# Side-chain replacements in a minibinder against 4a-hydroxytetrahydrobiopterin dehydratase

The target is 4a-hydroxytetrahydrobiopterin dehydratase from Sporocytophaga myxococcoides: MWQEKENRLEQTFTFKNFSEAFAFMARVALLAEKMDHHPDWSNSWNKVQIQLTTHSAGNRITEKDRKLAEAIDRLIN

The starting binder has 71 residues: DSEEEELEEALGNPELARRIIEESVEIMKEEDPKAAEEIREIFKELPRDSEEFRKLLKMAIRFLRAYEASQ

Predicted starting complex, target first:
Amino acid sequence: MWQEKENRLEQTFTFKNFSEAFAFMARVALLAEKMDHHPDWSNSWNKVQIQLTTHSAGNRITEKDRKLAEAIDRLIN
Amino acid sequence: DSEEEELEEALGNPELARRIIEESVEIMKEEDPKAAEEIREIFKELPRDSEEFRKLLKMAIRFLRAYEASQ
């Protein structure tokens, strides 16, 4: 579930292994490219942390962030 | 350091980037062939000058280095 913290939507995803985390990140990368909205993210082996904010709007949460979060949720549900 | 140097070299050398991607995909097929194939197709879809391509290529390099270190 996405948590709203200080002008960011944030969630950490945990996978069985690096291969699944990598595949997930690749899918998110394609979504970000298609939607022209790019997350801040990090990966530590089987974990992926994603943070969404709109830098051009002064680092605040916009509808672009919410739509990308919804698209990301559909990858895992 | 040497990971960033390898990334920059691969970004400027399409054949090297292709080899890195293919090697990482082949190793991943051993554990998850469906994920490996999906990653291969996604690399084809991403613009080579995109930030996302750069990030994924860096992950492929890290994956290969970790795999080699575990052998």
């Amino acid at each position: 579930m996405w948590q709203e913290k200080e002008n960011r939507l944030e969630q950490t995803f945990t996978f069985k292994n690096f291969s699944e985390a990598f595949a997930f990140m690749a899918r998110v990368a394609l979504l970000a490219e298609k939607m022209d909205h790019h997350p801040d993210w990090s990966n530590s082996w089987n974990k992926v942390q994603i943070q969404l904010t709109t830098h051009s709007a002064g680092n605040r949460i916009t509808e672009k962030d919410r739509k990308l979060a919804e698209a990301i949720d559909r990858l895992i549900n | 350091d040497s990971e960033e140097e390898e990334l920059e070299e691969a970004l400027g050398n399409p054949e090297l980037a292709r080899r890195i991607i293919e090697e990482s995909v082949e190793i991943m097929k051993e554990e998850d062939p469906k994920a490996a194939e999906e990653i291969r197709e996604i690399f084809k879809e991403l613009p080579r000058d995109s930030e996302e391509f750069r990030k994924l290529l860096k992950m492929a390099i890290r994956f290969l280095r970790a795999y080699e270190a575990s052998q």

The site centres on a target helix whose hydrophobic face includes F18, F22, M25, A26, A29 and L30, bordered by the polar S19, E20, R27 and E33. Alongside lie the loop residues H38 and P39 and the strand residues W41 and N43.

All structures and binding effects here are computed, and however plausible, none has been measured. Each variant is built from and compared with the reference, the best design so far. Replacements are always in the binder.

## L46K+E52Y

Binder loop residue L46 touches target A29, L30 and E33. E52, on binder helix 4, meets target A29 and A32 and hydrogen-bonds to H38, close to the like-charged E33. The variant ranks lower. The binder shifts, with K46 finding no stable partner and Y52 lying against target A29, H38 and W41. Losing the leucine's hydrophobic contact may matter, but the two effects cannot be separated.

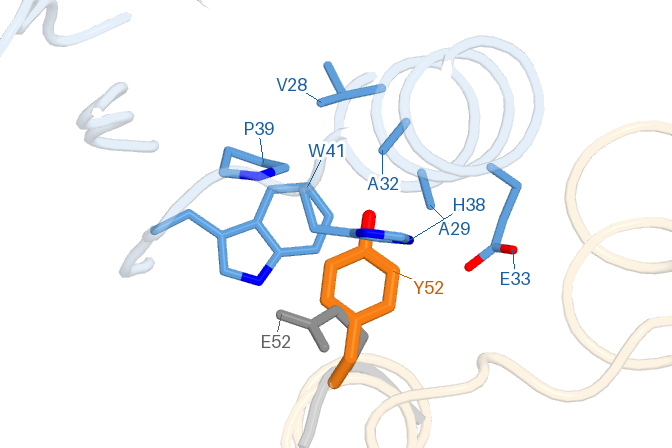
E52Y near target A29, H38 and W41, with the old binder superposed on the new pose; the old side chain is gray, the new one orange and target residues blue. Only one of the repeated predictions is pictured each time, with dashes for its possible hydrogen bonds; only those that persist from model to model count as bonds in the text.

## L46H+L56A

L46 again gives up its place against target A29, L30 and E33, together with helix 4's L56, which covers target F22, M25, A26 and A29. This pair comes out far behind in the prediction. The binder cannot be placed reliably, so there are no new contacts to read. Removing both leucines probably strips too much from the hydrophobic centre.

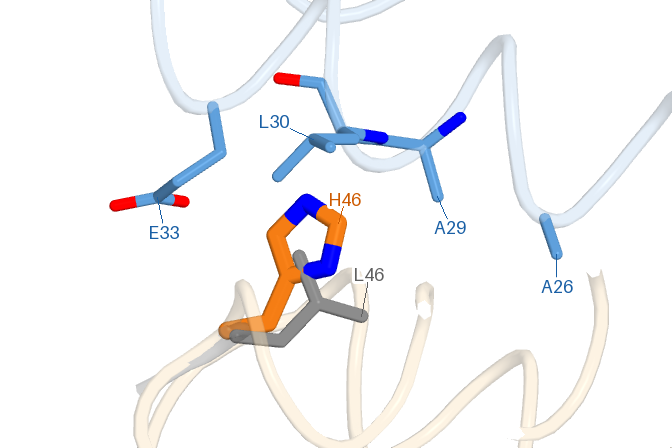
L46H beside target A29, L30 and E33, with the variant superposed on the earlier pose.

## L56E+F63W

Binder L56 occupies the middle of the hydrophobic face, while F63, further along helix 4, touches target F18. The variant underperforms in silico. E56 hydrogen-bonds to the backbone of target A26 but loses F22, and W63 spreads over target F18, S19 and F22. Burying a carboxylate is the likelier cost, although the tryptophan is not tested alone.

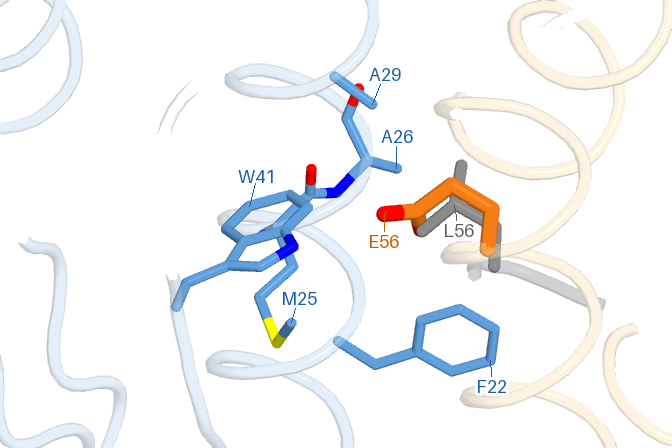
L56E among target F22, M25, A26 and A29.

## K55R

K55, on binder helix 4, rests against target W41. Arginine leaves the ranking essentially unchanged, and the starting design remains the reference. R55 keeps the contact and adds a hydrogen bond to the W41 backbone, which brings no evident benefit here.

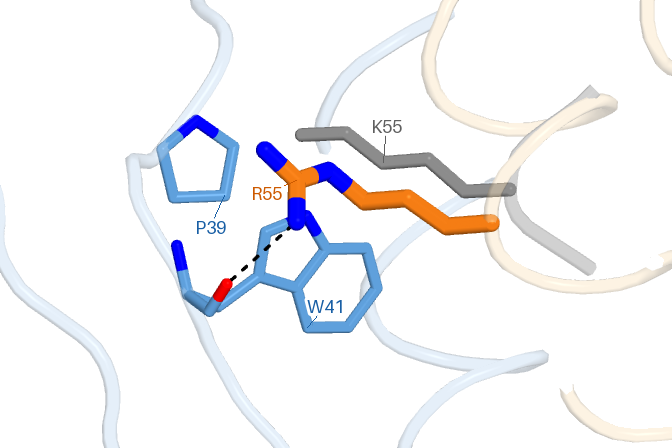
K55R next to target P39 and W41.

## P47K+A60L

Binder loop residue P47 touches target E33, and A60 on helix 4 touches target F22. The pair comes out ahead in the prediction and becomes the reference. The K47 backbone now hydrogen-bonds to target E33, as does binder S50, while L60 sits against target F22. Replacing proline frees a backbone NH, and leucine may cover the aromatic ring better than alanine. Either could account for the gain.

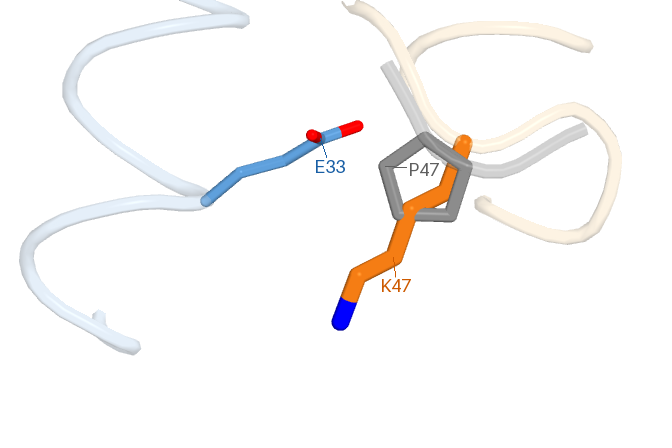
P47K beside target E33.

## E38Y

E38, on binder helix 3, forms a salt bridge with target R27. Tyrosine here is expected to reduce affinity. It makes no lasting contact with the target, so the lost charge pair is the probable cause.

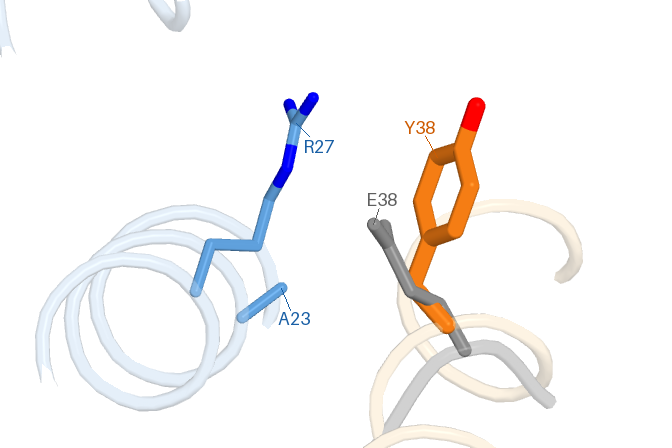
E38Y near target A23 and R27.

## F43L+L56F

Binder F43, on helix 3, touches target F22, and L56 lies over target F22, M25 and A26. Exchanging their side chains ranks far lower. L43 still meets F22, and F56 reaches further, to target A29 and W41, but the hydrogen bonds from binder E31 to target S19 and binder K47 to target E33 disappear. Redistributing bulk in the centre may disturb the fit at both ends.

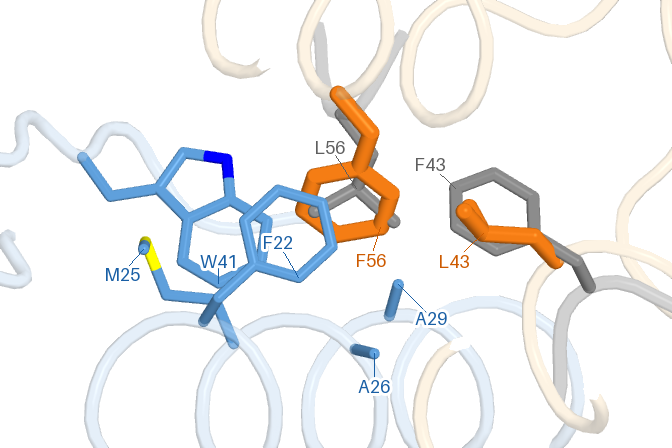
L56F and F43L with target F22, M25, A26, A29 and W41.

## I42L

On binder helix 3, I42 lies against target A26 and R27. Leucine ranks about level with it and is not kept. L42 holds those contacts and adds target L30, suggesting that either aliphatic shape serves.

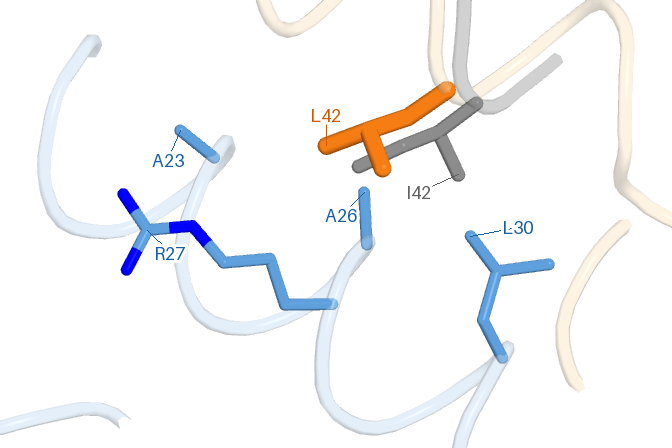
I42L facing target A26, R27 and L30.

## E52M

Binder E52 sits among target A29, A32, H38 and W41, hydrogen-bonded to H38 but close to the negative E33. Methionine outperforms it in silico and is carried forward. M52 keeps those neighbours, without the hydrogen bond, and also reaches target P39. A flexible, uncharged chain likely suits this largely nonpolar recess and relieves the repulsion.

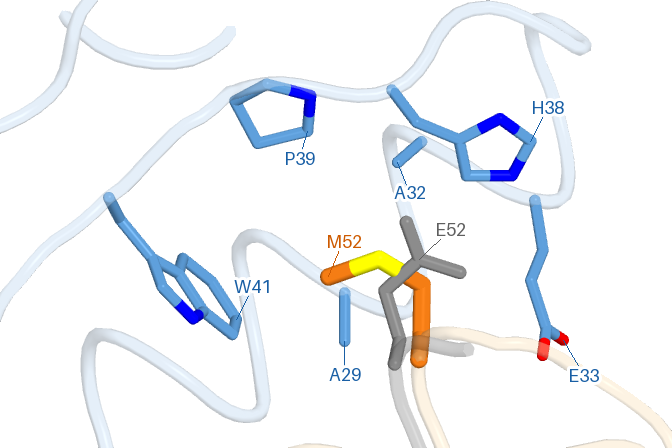
E52M among target A29, A32, E33, H38, P39 and W41.

## E38D

Binder E38 both lies along target R27 and pairs with its charge. Shortening it makes no appreciable difference to the prediction, so glutamate stays. D38 preserves only the salt bridge, which suggests that charge matters more here than length.

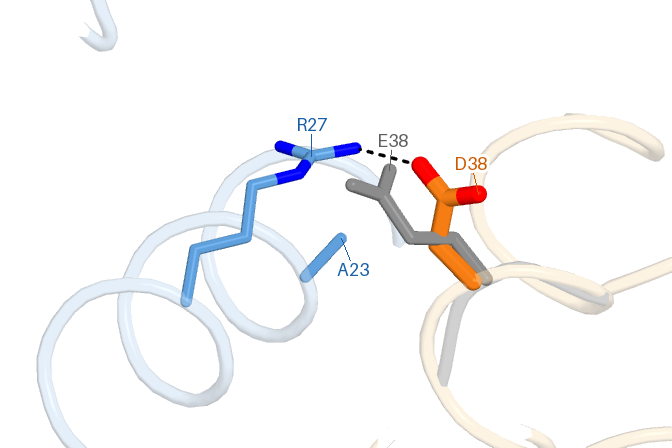
E38D near target A23 and R27.

## K47I+L60Y

In the reference, binder K47 only grazes target E33, and L60 contacts target F22. By the model, this variant is much less likely to bind. The I47 backbone hydrogen-bonds to E33 and Y60 still meets F22, so the contacts do not explain the drop. Tyrosine may be too bulky or polar, but neither replacement is isolated.

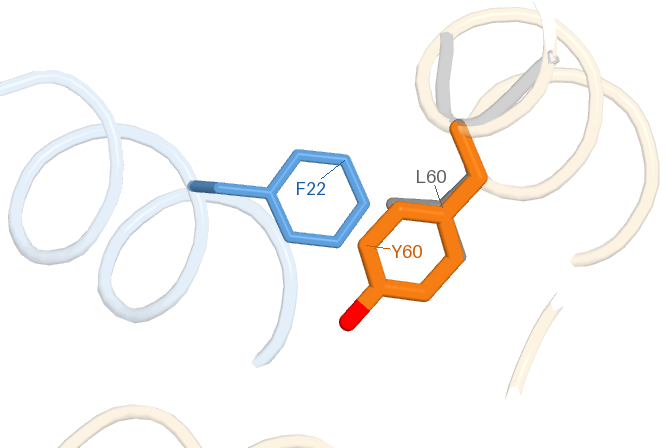
L60Y against target F22.

## I39V

I39, on binder helix 3, touches target F22 and A23. The result is a near tie, and the reference stands. V39 reaches both residues, so the extra methyl group of isoleucine appears dispensable.

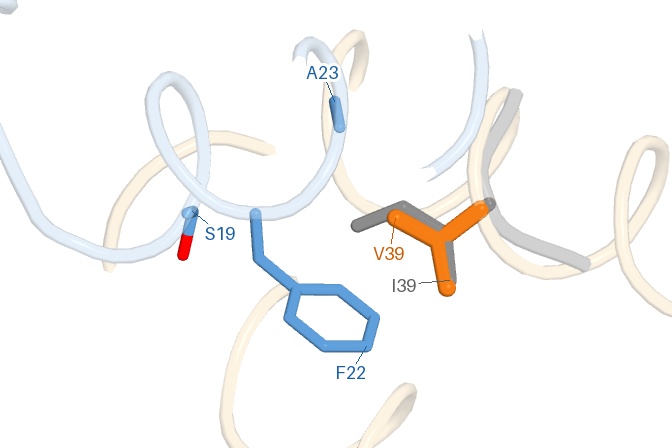
I39V beside target S19, F22 and A23.

## M52Y

Binder M52 fills the recess lined by target A29, A32, H38, P39 and W41. Tyrosine comes out behind in the prediction. It retains these partners and hydrogen-bonds to the P39 backbone, but binder K55 loses target W41 and binder E31 loses its bond to the backbone of target S19. The rigid ring may fit only at the expense of other contacts.

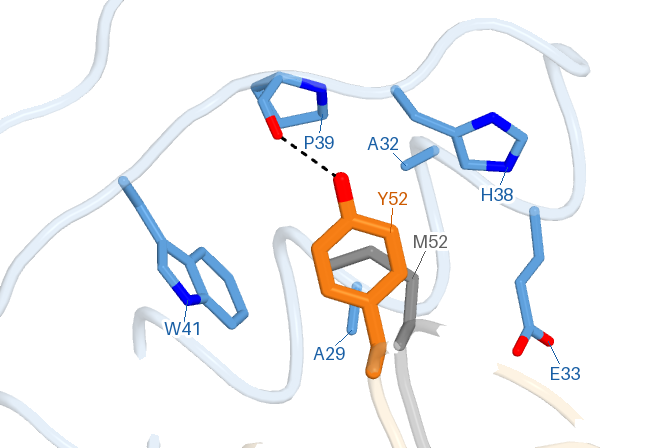
M52Y among target A29, H38, P39 and W41.

## K55R with K47, M52 and L60 in place

Binder K55 still leans on target W41, now with methionine a helical turn away. This time arginine ranks higher and joins the reference. R55 stays against W41 but hydrogen-bonds to the backbone of target P39, and binder M52 gains a backbone hydrogen bond to target E33. As the same replacement was neutral earlier, its value seems to depend on the intervening changes, plausibly the nearby M52.

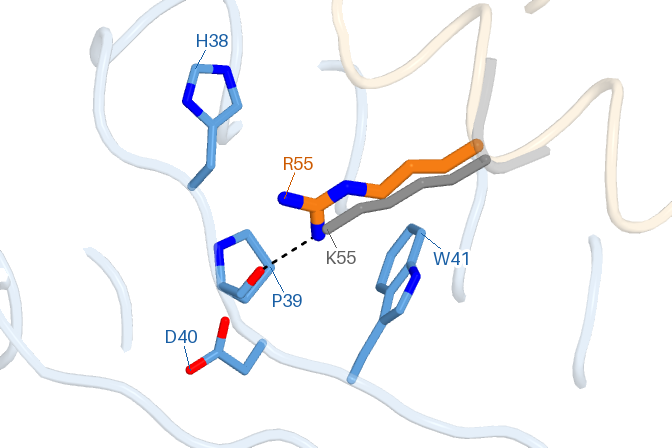
K55R alongside target H38, P39, D40 and W41.

## L56V

Binder L56 now contacts target F22, M25, A26, A29 and W41. Valine is expected to reduce affinity sharply. Of these it reaches only A29, and the binder moves, with F43 leaving target F22 and R55 pairing with target E33. The shorter, β-branched side chain probably cannot fill the centre as leucine does.

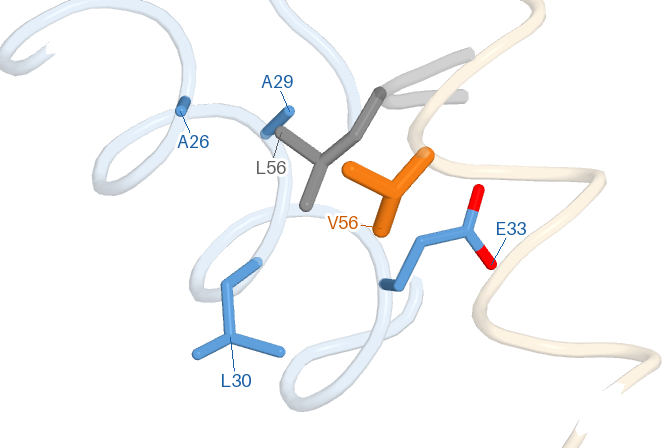
L56V near target A26, A29, L30 and E33, with the old binder superposed on the new pose.

## E31F

E31, on binder helix 2, touches target N17 and hydrogen-bonds to both the backbone and side chain of target S19. Phenylalanine underperforms by a wide margin in silico. F31 merely brushes N17 and cannot make those bonds. The glutamate probably caps the start of the target helix and secures this edge of the interface.

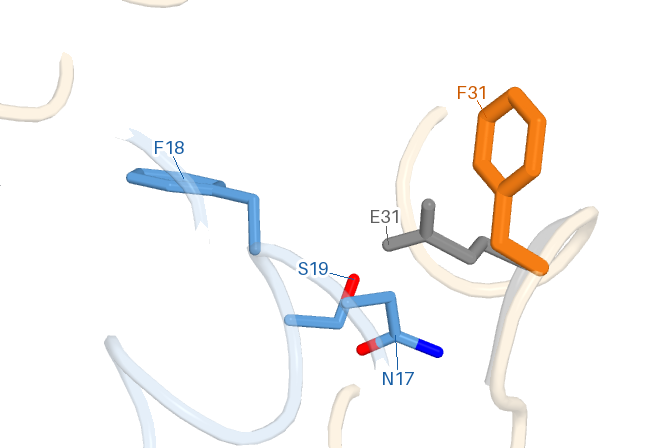
E31F beside target N17, F18 and S19.

## The final design and what the target wants

The best design carries P47K+E52M+K55R+A60L and ranks far higher than the start, with a confidently predicted interface: DSEEEELEEALGNPELARRIIEESVEIMKEEDPKAAEEIREIFKELKRDSEMFRRLLKMLIRFLRAYEASQ

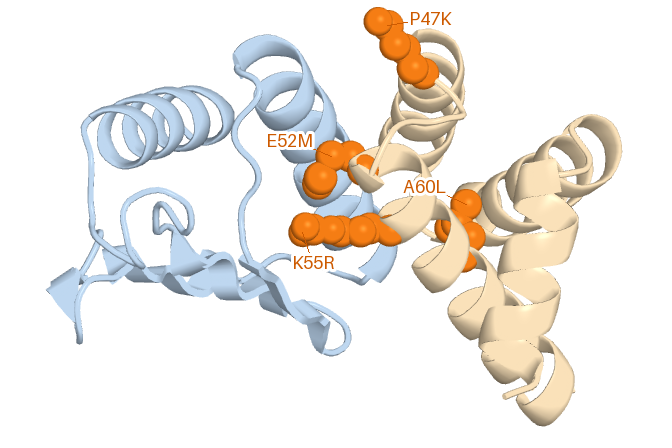
The final complex, with the target pale blue, the binder pale orange and the side chains that differ from the start as orange spheres.

The predictions favor a closely fitted hydrophobic centre, with binder L56 over target F22, M25, A26 and A29, and binder I39, F43, M59 and L60 gathered around F22. Every variant that changes L56 falls behind, although only valine is tested alone. Binder positions 39 and 42 are more forgiving, accepting valine and leucine respectively.

Toward target P39 and W41, the model prefers methionine at binder position 52 over glutamate or tyrosine and, in that setting, arginine at 55. K47 and L60 are favored as a pair, with their separate contributions unknown. At the rim, the predictions favor hydrogen bonding from binder E31 to target S19, and an acid of either length at binder position 38 opposite target R27.

They argue against shrinking or charging the central leucine, and against trading those polar anchors for aromatic rings. Every variant that introduces an aromatic side chain ranks lower, even when the ring adds contacts of its own.